The target is ribosomal RNA small subunit methyltransferase A from a candidate-phyla bacterium, an enzyme that methylates the RNA of the small ribosomal subunit. The sequence shown may be only one domain of it.

Target sequence: MISLPDEIRQFCRNHGLRLNTDLGQHFLLDGSILDRIIETAQLRPVDTVVEIGPGVGVLTRELLKFAGSVIAIELDARMIPLLREFTGRDPKLNVVQGNALQIAMPESPYKVVANIPYHITSPLLRHLFLESKKPPTSLTLLIQREVAERICDTKDAGMLTILVGLFGTPKIVARVPPDAFLPPPKVDSAVLHIACFAEPLADGKTIERLFKLTKIGFGQKRKMLRNTLGTFQGVAERLAGLGIEQSRRPQTLSVQEWIALARAWPDDRDG

The binder is a nanobody, a single antibody domain that makes most of its contacts through three loops, CDR1 to CDR3. Residues in both chains are numbered sequentially along the sequence shown, not by an antibody scheme.

Starting binder: QVQLVESGGGLVQPGRSLRLSCAASGYINPNQQRAWYRQAPGKQRELVASIIPNFIITYADSVKGRFTISRDNGKNTVYLQMNSLKPEDTAVYYCNVNNGDYWGQGTQVTVSS

Here is the predicted structure of the unmutated complex.
Amino acid sequence: MISLPDEIRQFCRNHGLRLNTDLGQHFLLDGSILDRIIETAQLRPVDTVVEIGPGVGVLTRELLKFAGSVIAIELDARMIPLLREFTGRDPKLNVVQGNALQIAMPESPYKVVANIPYHITSPLLRHLFLESKKPPTSLTLLIQREVAERICDTKDAGMLTILVGLFGTPKIVARVPPDAFLPPPKVDSAVLHIACFAEPLADGKTIERLFKLTKIGFGQKRKMLRNTLGTFQGVAERLAGLGIEQSRRPQTLSVQEWIALARAWPDDRDG
Amino acid sequence: QVQLVESGGGLVQPGRSLRLSCAASGYINPNQQRAWYRQAPGKQRELVASIIPNFIITYADSVKGRFTISRDNGKNTVYLQMNSLKPEDTAVYYCNVNNGDYWGQGTQVTVSS
């Protein structure tokens, strides 16, 4: 039995496949990381998994061992016949050719498990959480380590930190060096798990207002609230009413503080 | 082994309708993608419509609003309702399972005045 790296290299040679790093094509070679992803996802035969960017199906093949249905979304049309071959044409696998950012997610419960192209991490999370009728029940993602760390850093929060915190609890479950991939990416990676809440922490209208406020608050890097939000009429009184000092910087506010501010903010006067 | 049999093709005048059916003999996983493709003379086979149950229905731009893909849950049959047919819809129509795993032999649709 040949090793996973040798199997993948042989498959690529047999099909004359050259990976395009501009598309973020990095195949995971490390079987222990695959096992960690599968264990973390806690897949059952009743589960539907959406996988973004399956490539030739290294992760896909493992998902099919445990999930009852896998929907793989692949932008690169060259990969689709290779994915079907590598996964043994498993009938539990459906492949959609297209841009995951433009495809509606399932309305039935689903999990997301994917080794995604790293440049789409932020817009993908926005698509899943803000543009879908039903967010996933969990996500297990292989992404850039730095991005995973920013998502998890509630003490120095950014906009992705707030977005994910509205919908679930993130945790880094493994760190992954570049040599675990073919070809190696330029940066370290991490396995991020997000256990999603049954309902987001605020309704859609409050979340829309929240993101308008965070855009203003984060718009001038690390400035105090008094110098951004505080320039608007009535905001000092609202911050005071919530017990939020105007000298605080936006990265120090919790998700709950942003929700409270969004609820206290007047509706858009221009209607 | 699965055999797919298309029916419902024929010669029709522009503006008329046809309903294609694709019956399967044998087991198809009920969650597998079903699709209709067509191939006009001298052209490559193109996707017309597809359905992944409980997820997504996709149409080619040239048929949106005129064609409808549907499925009979109990009979493992897939349909293509083709309304407002145009001469450019003339082709052999093939039903398909799961990105080309199984193909029917095709049914001819000819739209001519």

The structures and outcomes below are all computed: each verdict reports how a structure prediction model sees the interface, and nothing here is measured at the bench.

The site on the target combines a greasy patch, including I71 and P106, with an exposed strand edge around N94 and V95 and a basic corner formed by R84 and R89. In the starting model, binder residues N31 and Q33 in CDR1 hydrogen-bond to target N94 through their backbones. The side chains of Q33 and N99 reach the backbone of target V95. In CDR2, F55 rests on I71, M105 and P106, while I52 covers N94. In CDR3, D101 forms a salt bridge with R84 and R89. This starting design is the first incumbent.

## Step 1: Q32I

The swap puts isoleucine at position 32 in the binder's CDR1. It is predicted to be severely harmful, and the incumbent stays. Q32 rests against target P91; with I32 the model no longer settles on a placement, so there are no new contacts to read. A greasy side chain beside a proline is not an obvious clash, and the contacts leave the result unexplained.

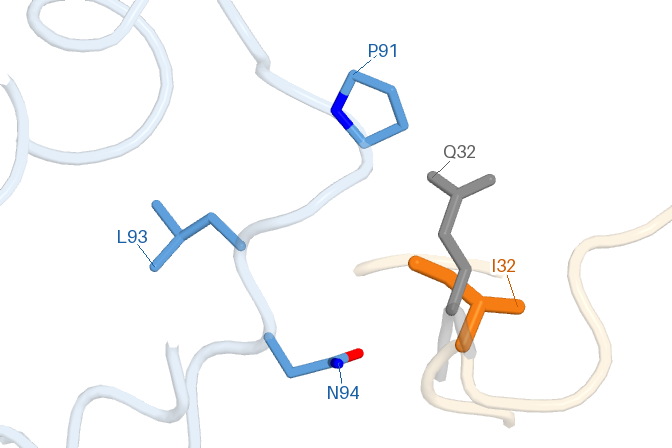
Close-up of Q32I with target residues P91, L93 and N94; the old side chain is gray, the new one orange and the target blue. Only one of the repeated predictions is pictured each time, with dashes for its possible hydrogen bonds; the description keeps to bonds found in a majority of the models.

## Step 2: Q33H/D101W

One swap is in CDR1, the other in CDR3. Together they are predicted to be severely harmful, so the incumbent holds. Q33 bonds to N94 and V95, and D101 pairs with the arginines R84 and R89. Neither replacement has a reliable modelled position. Tryptophan carries no negative charge to offer two arginines, which probably contributes, but the pair does not separate the two effects.

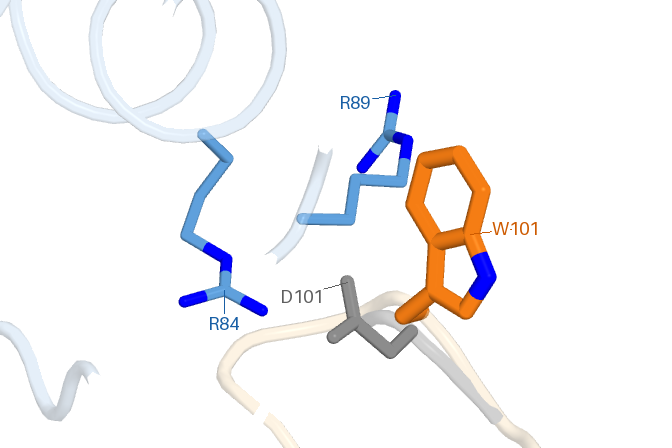
Close-up of D101W, laid onto the earlier design's pose, with target residues R84 and R89.

## Step 3: P53I/I56Y

Both swaps fall in CDR2. The model expects severe harm from the pair, and the incumbent is unchanged. Beforehand, P53 has no lasting contact with the target and I56 only grazes I103. Afterwards the interface is not confidently placed. Such light contacts cannot explain so large a loss, nor say which swap matters more.

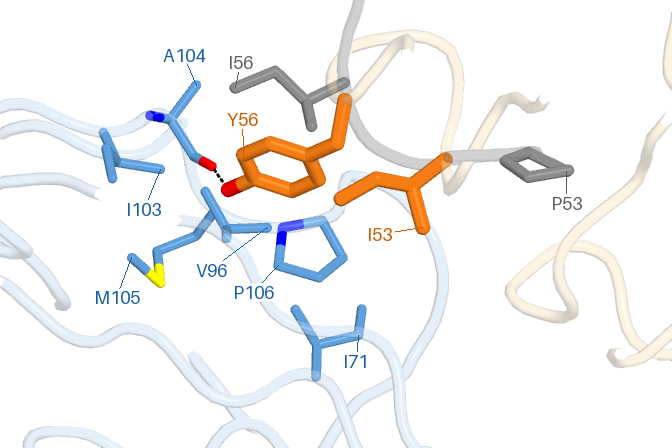
Close-up of I56Y and P53I with target residues I71, V96, I103, A104, M105 and P106.

## Step 4: Q32L/N98E

Here CDR1 gains a leucine and CDR3 a glutamate. This combination, too, is predicted to be severely harmful; the incumbent remains. Q32 leans on P91, and N98 lightly touches several residues, among them R84 and D90. The new side chains have no dependable pose. Because the glutamate would sit near both a positive and a negative target residue, charge alone gives no clean reason.

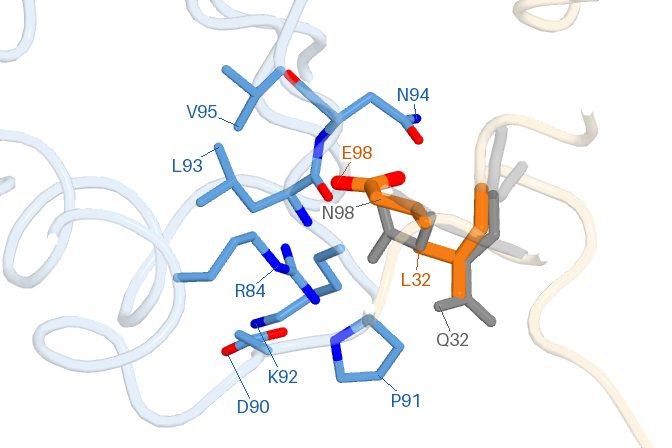
Close-up of N98E and Q32L, laid onto the earlier design's pose, with target residues R84, D90, P91, K92, L93, N94 and V95.

## Step 5: I56V

This CDR2 swap trims isoleucine to the slightly smaller valine. It is predicted to be plainly harmful, though less so than the swaps before it, and it is not carried forward. I56 brushes I103, whereas V56 brushes V96 instead. Both touches are too faint to account for the verdict.

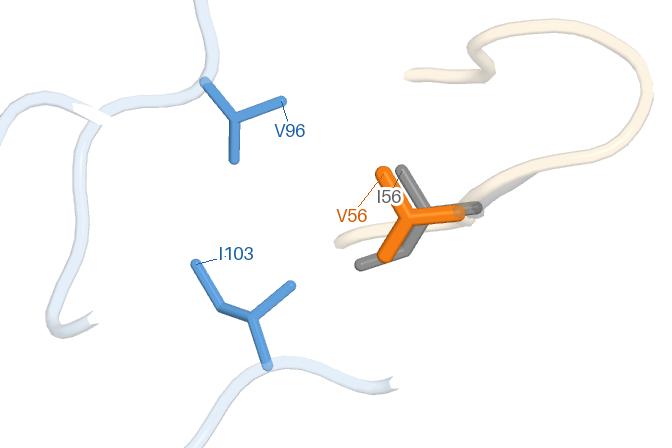
Close-up of I56V with target residues V96 and I103.

## Step 6: T58S

The swap replaces threonine with serine near the end of CDR2. It is predicted to be helpful, and the result becomes the incumbent. T58 has no stable contact with the target; the S58 side chain hydrogen-bonds to the backbone of Q97 and also rests on I103. Nearby, L47 now covers Q97, I52 reaches V96 and I56 reaches I71, while Q32 loses its contact with P91. Serine keeps the hydroxyl but is smaller, which may let the loop sit closer.

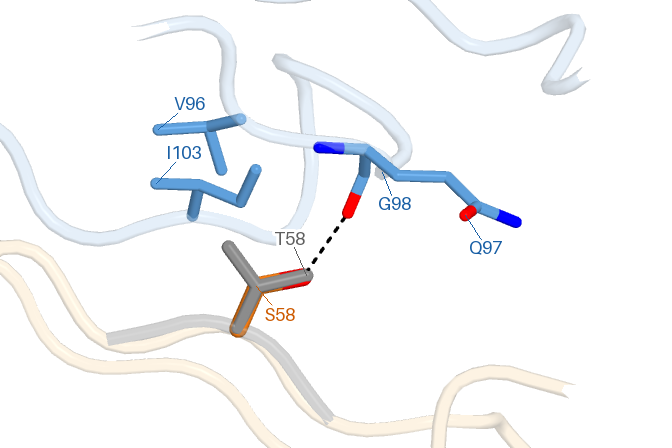
Close-up of T58S, with the old binder laid onto the new pose, and target residues V96, Q97, G98 and I103.

## Step 7: N98R/D101Q

Two CDR3 residues change together. The outcome is predicted to be severely harmful, and the incumbent stands. In it, the backbone of N98 hydrogen-bonds to R84, and D101 holds its salt bridge with R84 and R89. Neither new residue is placed with confidence. The likely problem is charge: the pair removes an acid and adds a base beside target arginines, though the separate shares are unknown.

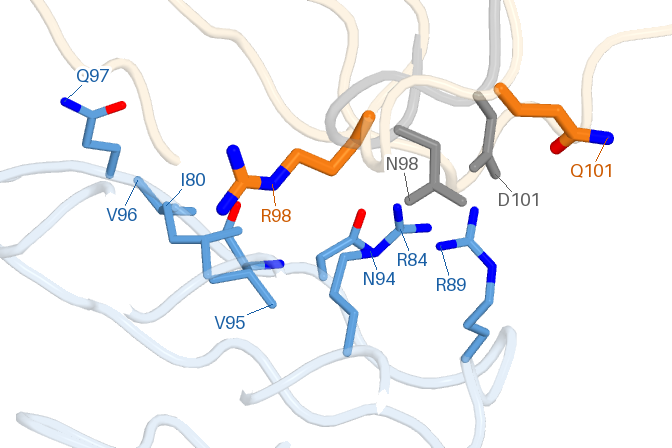
Close-up of N98R and D101Q, laid onto the earlier design's pose, with target residues I80, R84, R89, N94, V95, V96 and Q97.

## Step 8: Q33L/I52V

A CDR1 glutamine becomes leucine and a CDR2 isoleucine becomes valine. The pair is predicted to be helpful, and it becomes the incumbent. L33 keeps the backbone bond to N94 but exchanges the side-chain bond to V95 for packing on V96. V52 still covers I71 and N94, and gives up V96. One greasy side chain appears to take over V96 from another, but neither swap can claim the gain alone.

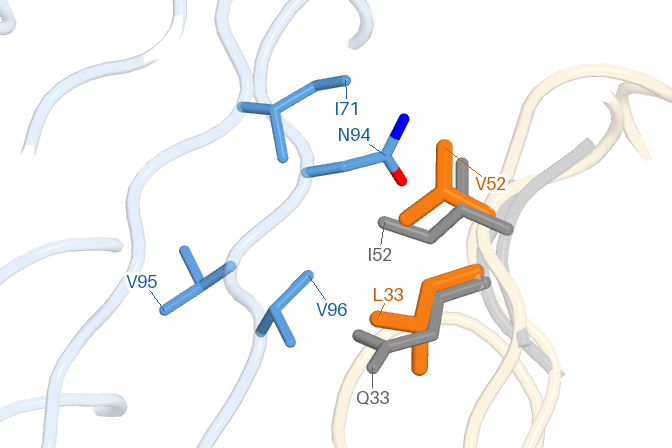
Close-up of I52V and Q33L with target residues I71, N94, V95 and V96.

## Step 9: N31D

This CDR1 swap introduces a negative charge. It is predicted to be harmless, with no real change, so the incumbent stays. Before and after, residue 31 hydrogen-bonds to N94 through its backbone. That contact does not depend on the side chain, which probably explains the tolerance.

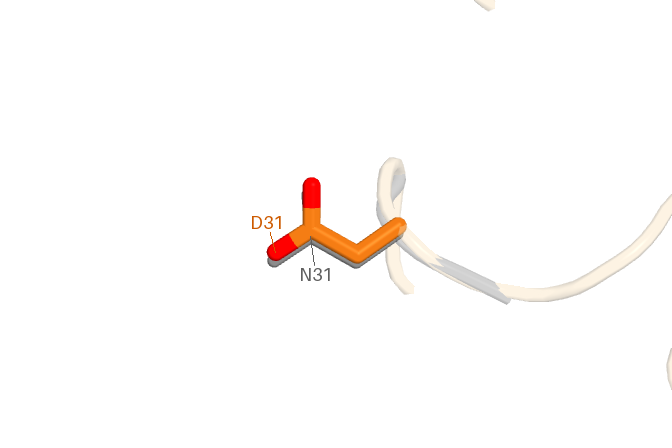
Close-up of N31D, where no target residue is close enough to be drawn.

## Step 10: I56V

The swap from step 5 returns, now on a different incumbent. This time it is predicted to be harmless, and the incumbent is kept. Both I56 and V56 pack on I71, V96 and P106. Valine is still greasy and only a little smaller, so it seems able to cover the same patch in this setting.

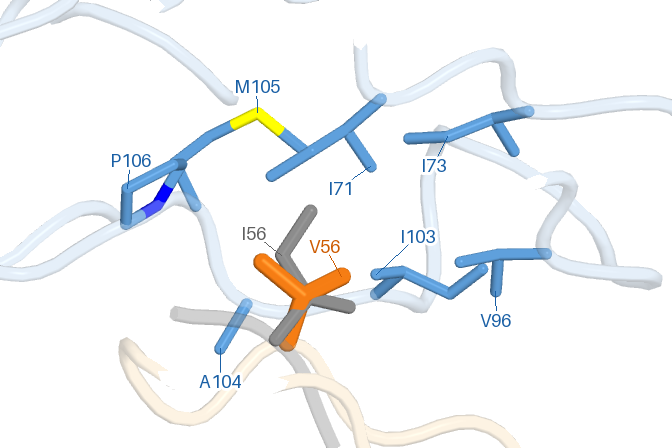
Close-up of I56V with target residues I71, I73, V96, I103, A104, M105 and P106.

## Step 11: N54G/I56V

The same valine is joined by a glycine two positions earlier in CDR2. Again the prediction is harmless, and the incumbent does not change. N54 barely meets S108; G54 forms a backbone-to-backbone hydrogen bond with E107, and F55 now leans on E107 too. V56 keeps I71 and P106 but loses V96. The gains and the loss may roughly cancel.

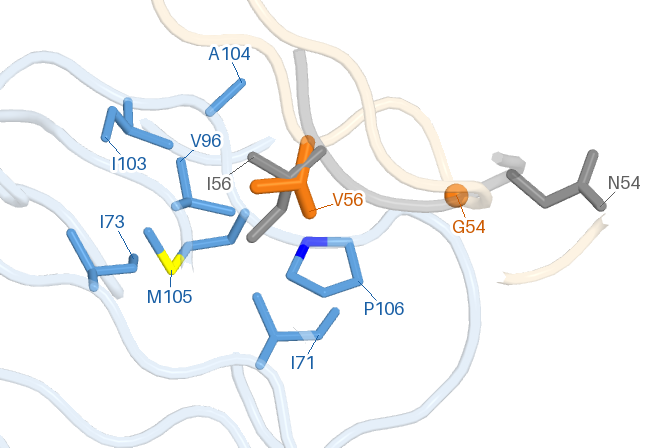
Close-up of I56V and N54G with target residues I71, I73, V96, I103, A104, M105 and P106.

## Step 12: F55W

One CDR2 aromatic replaces another. The swap is predicted to be helpful and becomes the incumbent. F55 and W55 pack on the same four target residues: T48, I71, P106 and S108. The listed contacts therefore do not show the gain; tryptophan's larger aromatic surface may simply cover them more fully.

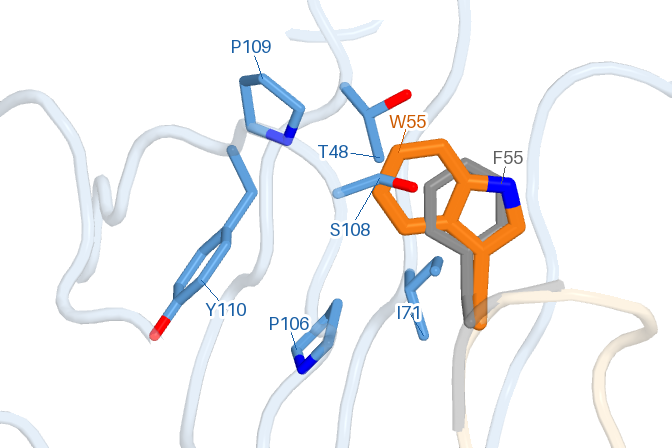
Close-up of F55W with target residues T48, I71, P106, S108, P109 and Y110.

## Step 13: N99L/D101L

Two polar CDR3 residues both become leucine. Severe harm is predicted, and the incumbent survives. N99 packs on I80 and R84 and hydrogen-bonds to R84 and V95; D101 pairs with R84 and R89. The model finds no trustworthy pose for the leucines. They can offer neither the side-chain hydrogen bond nor the charge, a plausible reason for the joint failure.

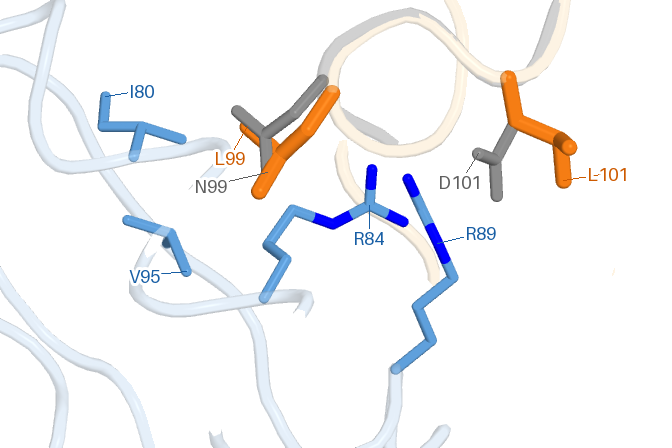
Close-up of N99L and D101L, laid onto the earlier design's pose, with target residues I80, R84, R89 and V95.

## Step 14: N31S

Position 31 in CDR1 takes a small serine. The swap is predicted to be harmless, and the incumbent stays. The backbone bond to N94 persists, as it does with aspartate in step 9. Elsewhere, binder K64 loses its hydrogen bond to the backbone of Q102, apparently at little cost.

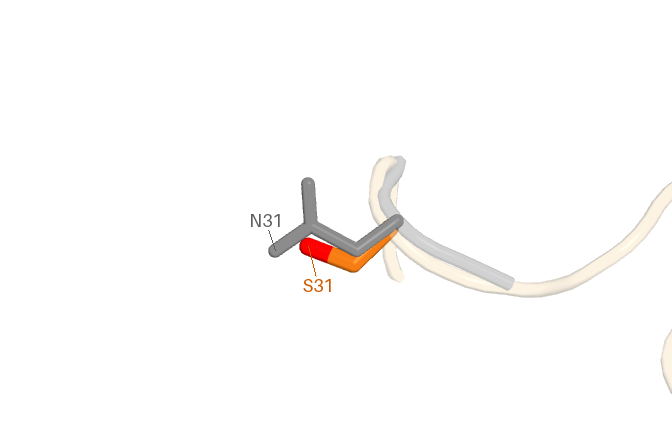
Close-up of N31S, where no target residue is close enough to be drawn.

## Step 15: I56F

Now position 56 receives a large aromatic. This is predicted to be severely harmful, and the incumbent is retained. I56 packs on I71, V96 and P106; F56 has no confident placement. Size is the likely obstacle, since the smaller valine is tolerated on the recent incumbents.

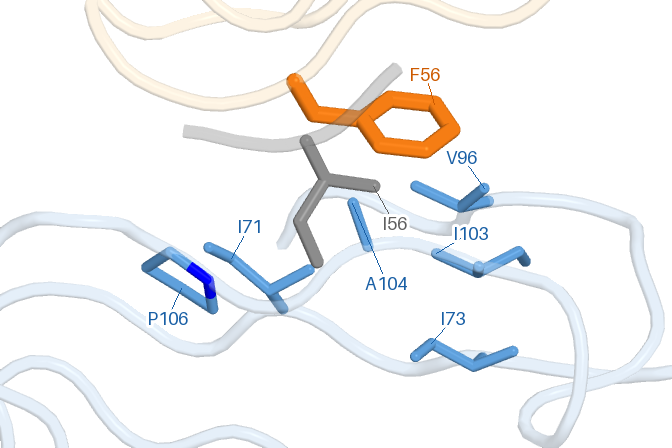
Close-up of I56F with target residues I71, I73, V96, I103, A104 and P106.

## Step 16: N99T

A single CDR3 swap exchanges asparagine for threonine. The modelled interaction gets much weaker, and the incumbent stays. N99 touches I80 and R84 and hydrogen-bonds to R84 and to the V95 backbone; T99 keeps only packing on R84. W55 also loses T48 and I71, and K64 loses Q102. Threonine lacks the amide group of asparagine, which may be why the V95 bond is not replaced.

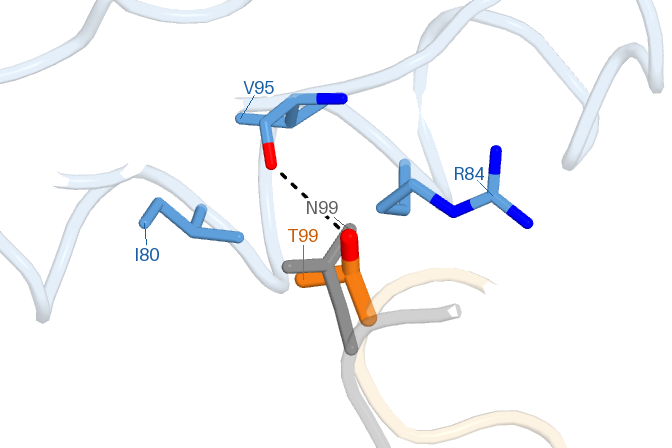
Close-up of N99T with target residues I80, R84 and V95.

## Step 17: N31T/N98V

One swap sits in CDR1 and one in CDR3. Together they are predicted to be severely harmful, and the incumbent is unchanged. N31 and N98 use their backbones to bond to N94 and R84 respectively; neither contact can be read with confidence afterwards. The contacts do not reveal which swap is responsible.

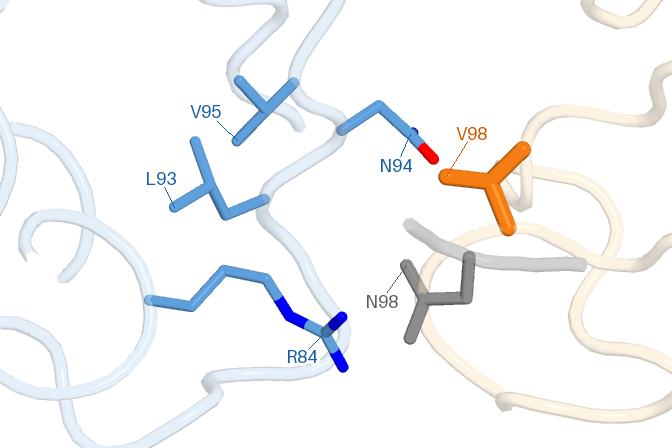
Close-up of N98V with target residues R84, L93, N94 and V95.

## The overall best

The best design is the incumbent from step 12: the starting binder with Q33L, I52V, F55W and T58S. It is predicted to be far better than the start, with a confidently modelled interface.

Final binder: QVQLVESGGGLVQPGRSLRLSCAASGYINPNQLRAWYRQAPGKQRELVASIVPNWIISYADSVKGRFTISRDNGKNTVYLQMNSLKPEDTAVYYCNVNNGDYWGQGTQVTVSS

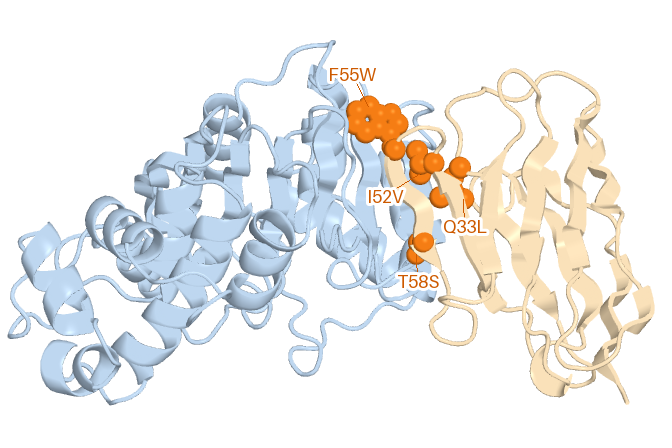
The whole final complex, with the target pale blue, the binder pale orange and the side chains that differ from the start as orange spheres.

## What this target wants from a binder

The predictions favor an acid at binder position 101, facing target R84 and R89. Tryptophan, glutamine and leucine there all appear in failing designs, though always alongside another swap. Position 99 favors asparagine, whose side chain reaches the V95 backbone; threonine alone is severely harmful. Position 98 is best left as asparagine, since arginine, glutamate and valine all sit in failing pairs, but none is tested alone.

The greasy patch favors a broad aromatic at 55, with tryptophan ahead of phenylalanine. Next to it, 56 favors a mid-sized aliphatic. Isoleucine is safest, valine depends on the surrounding design, and phenylalanine is to be avoided; tyrosine fails only in a pair. Leucine at 33 with valine at 52 is a helpful combination whose credit remains shared.

Position 58 favors serine, small and able to hydrogen-bond to the Q97 backbone. Position 31 works through its backbone and accepts aspartate or serine, while threonine is unresolved. Position 32 is better kept as glutamine: isoleucine is harmful there for reasons the contacts do not show.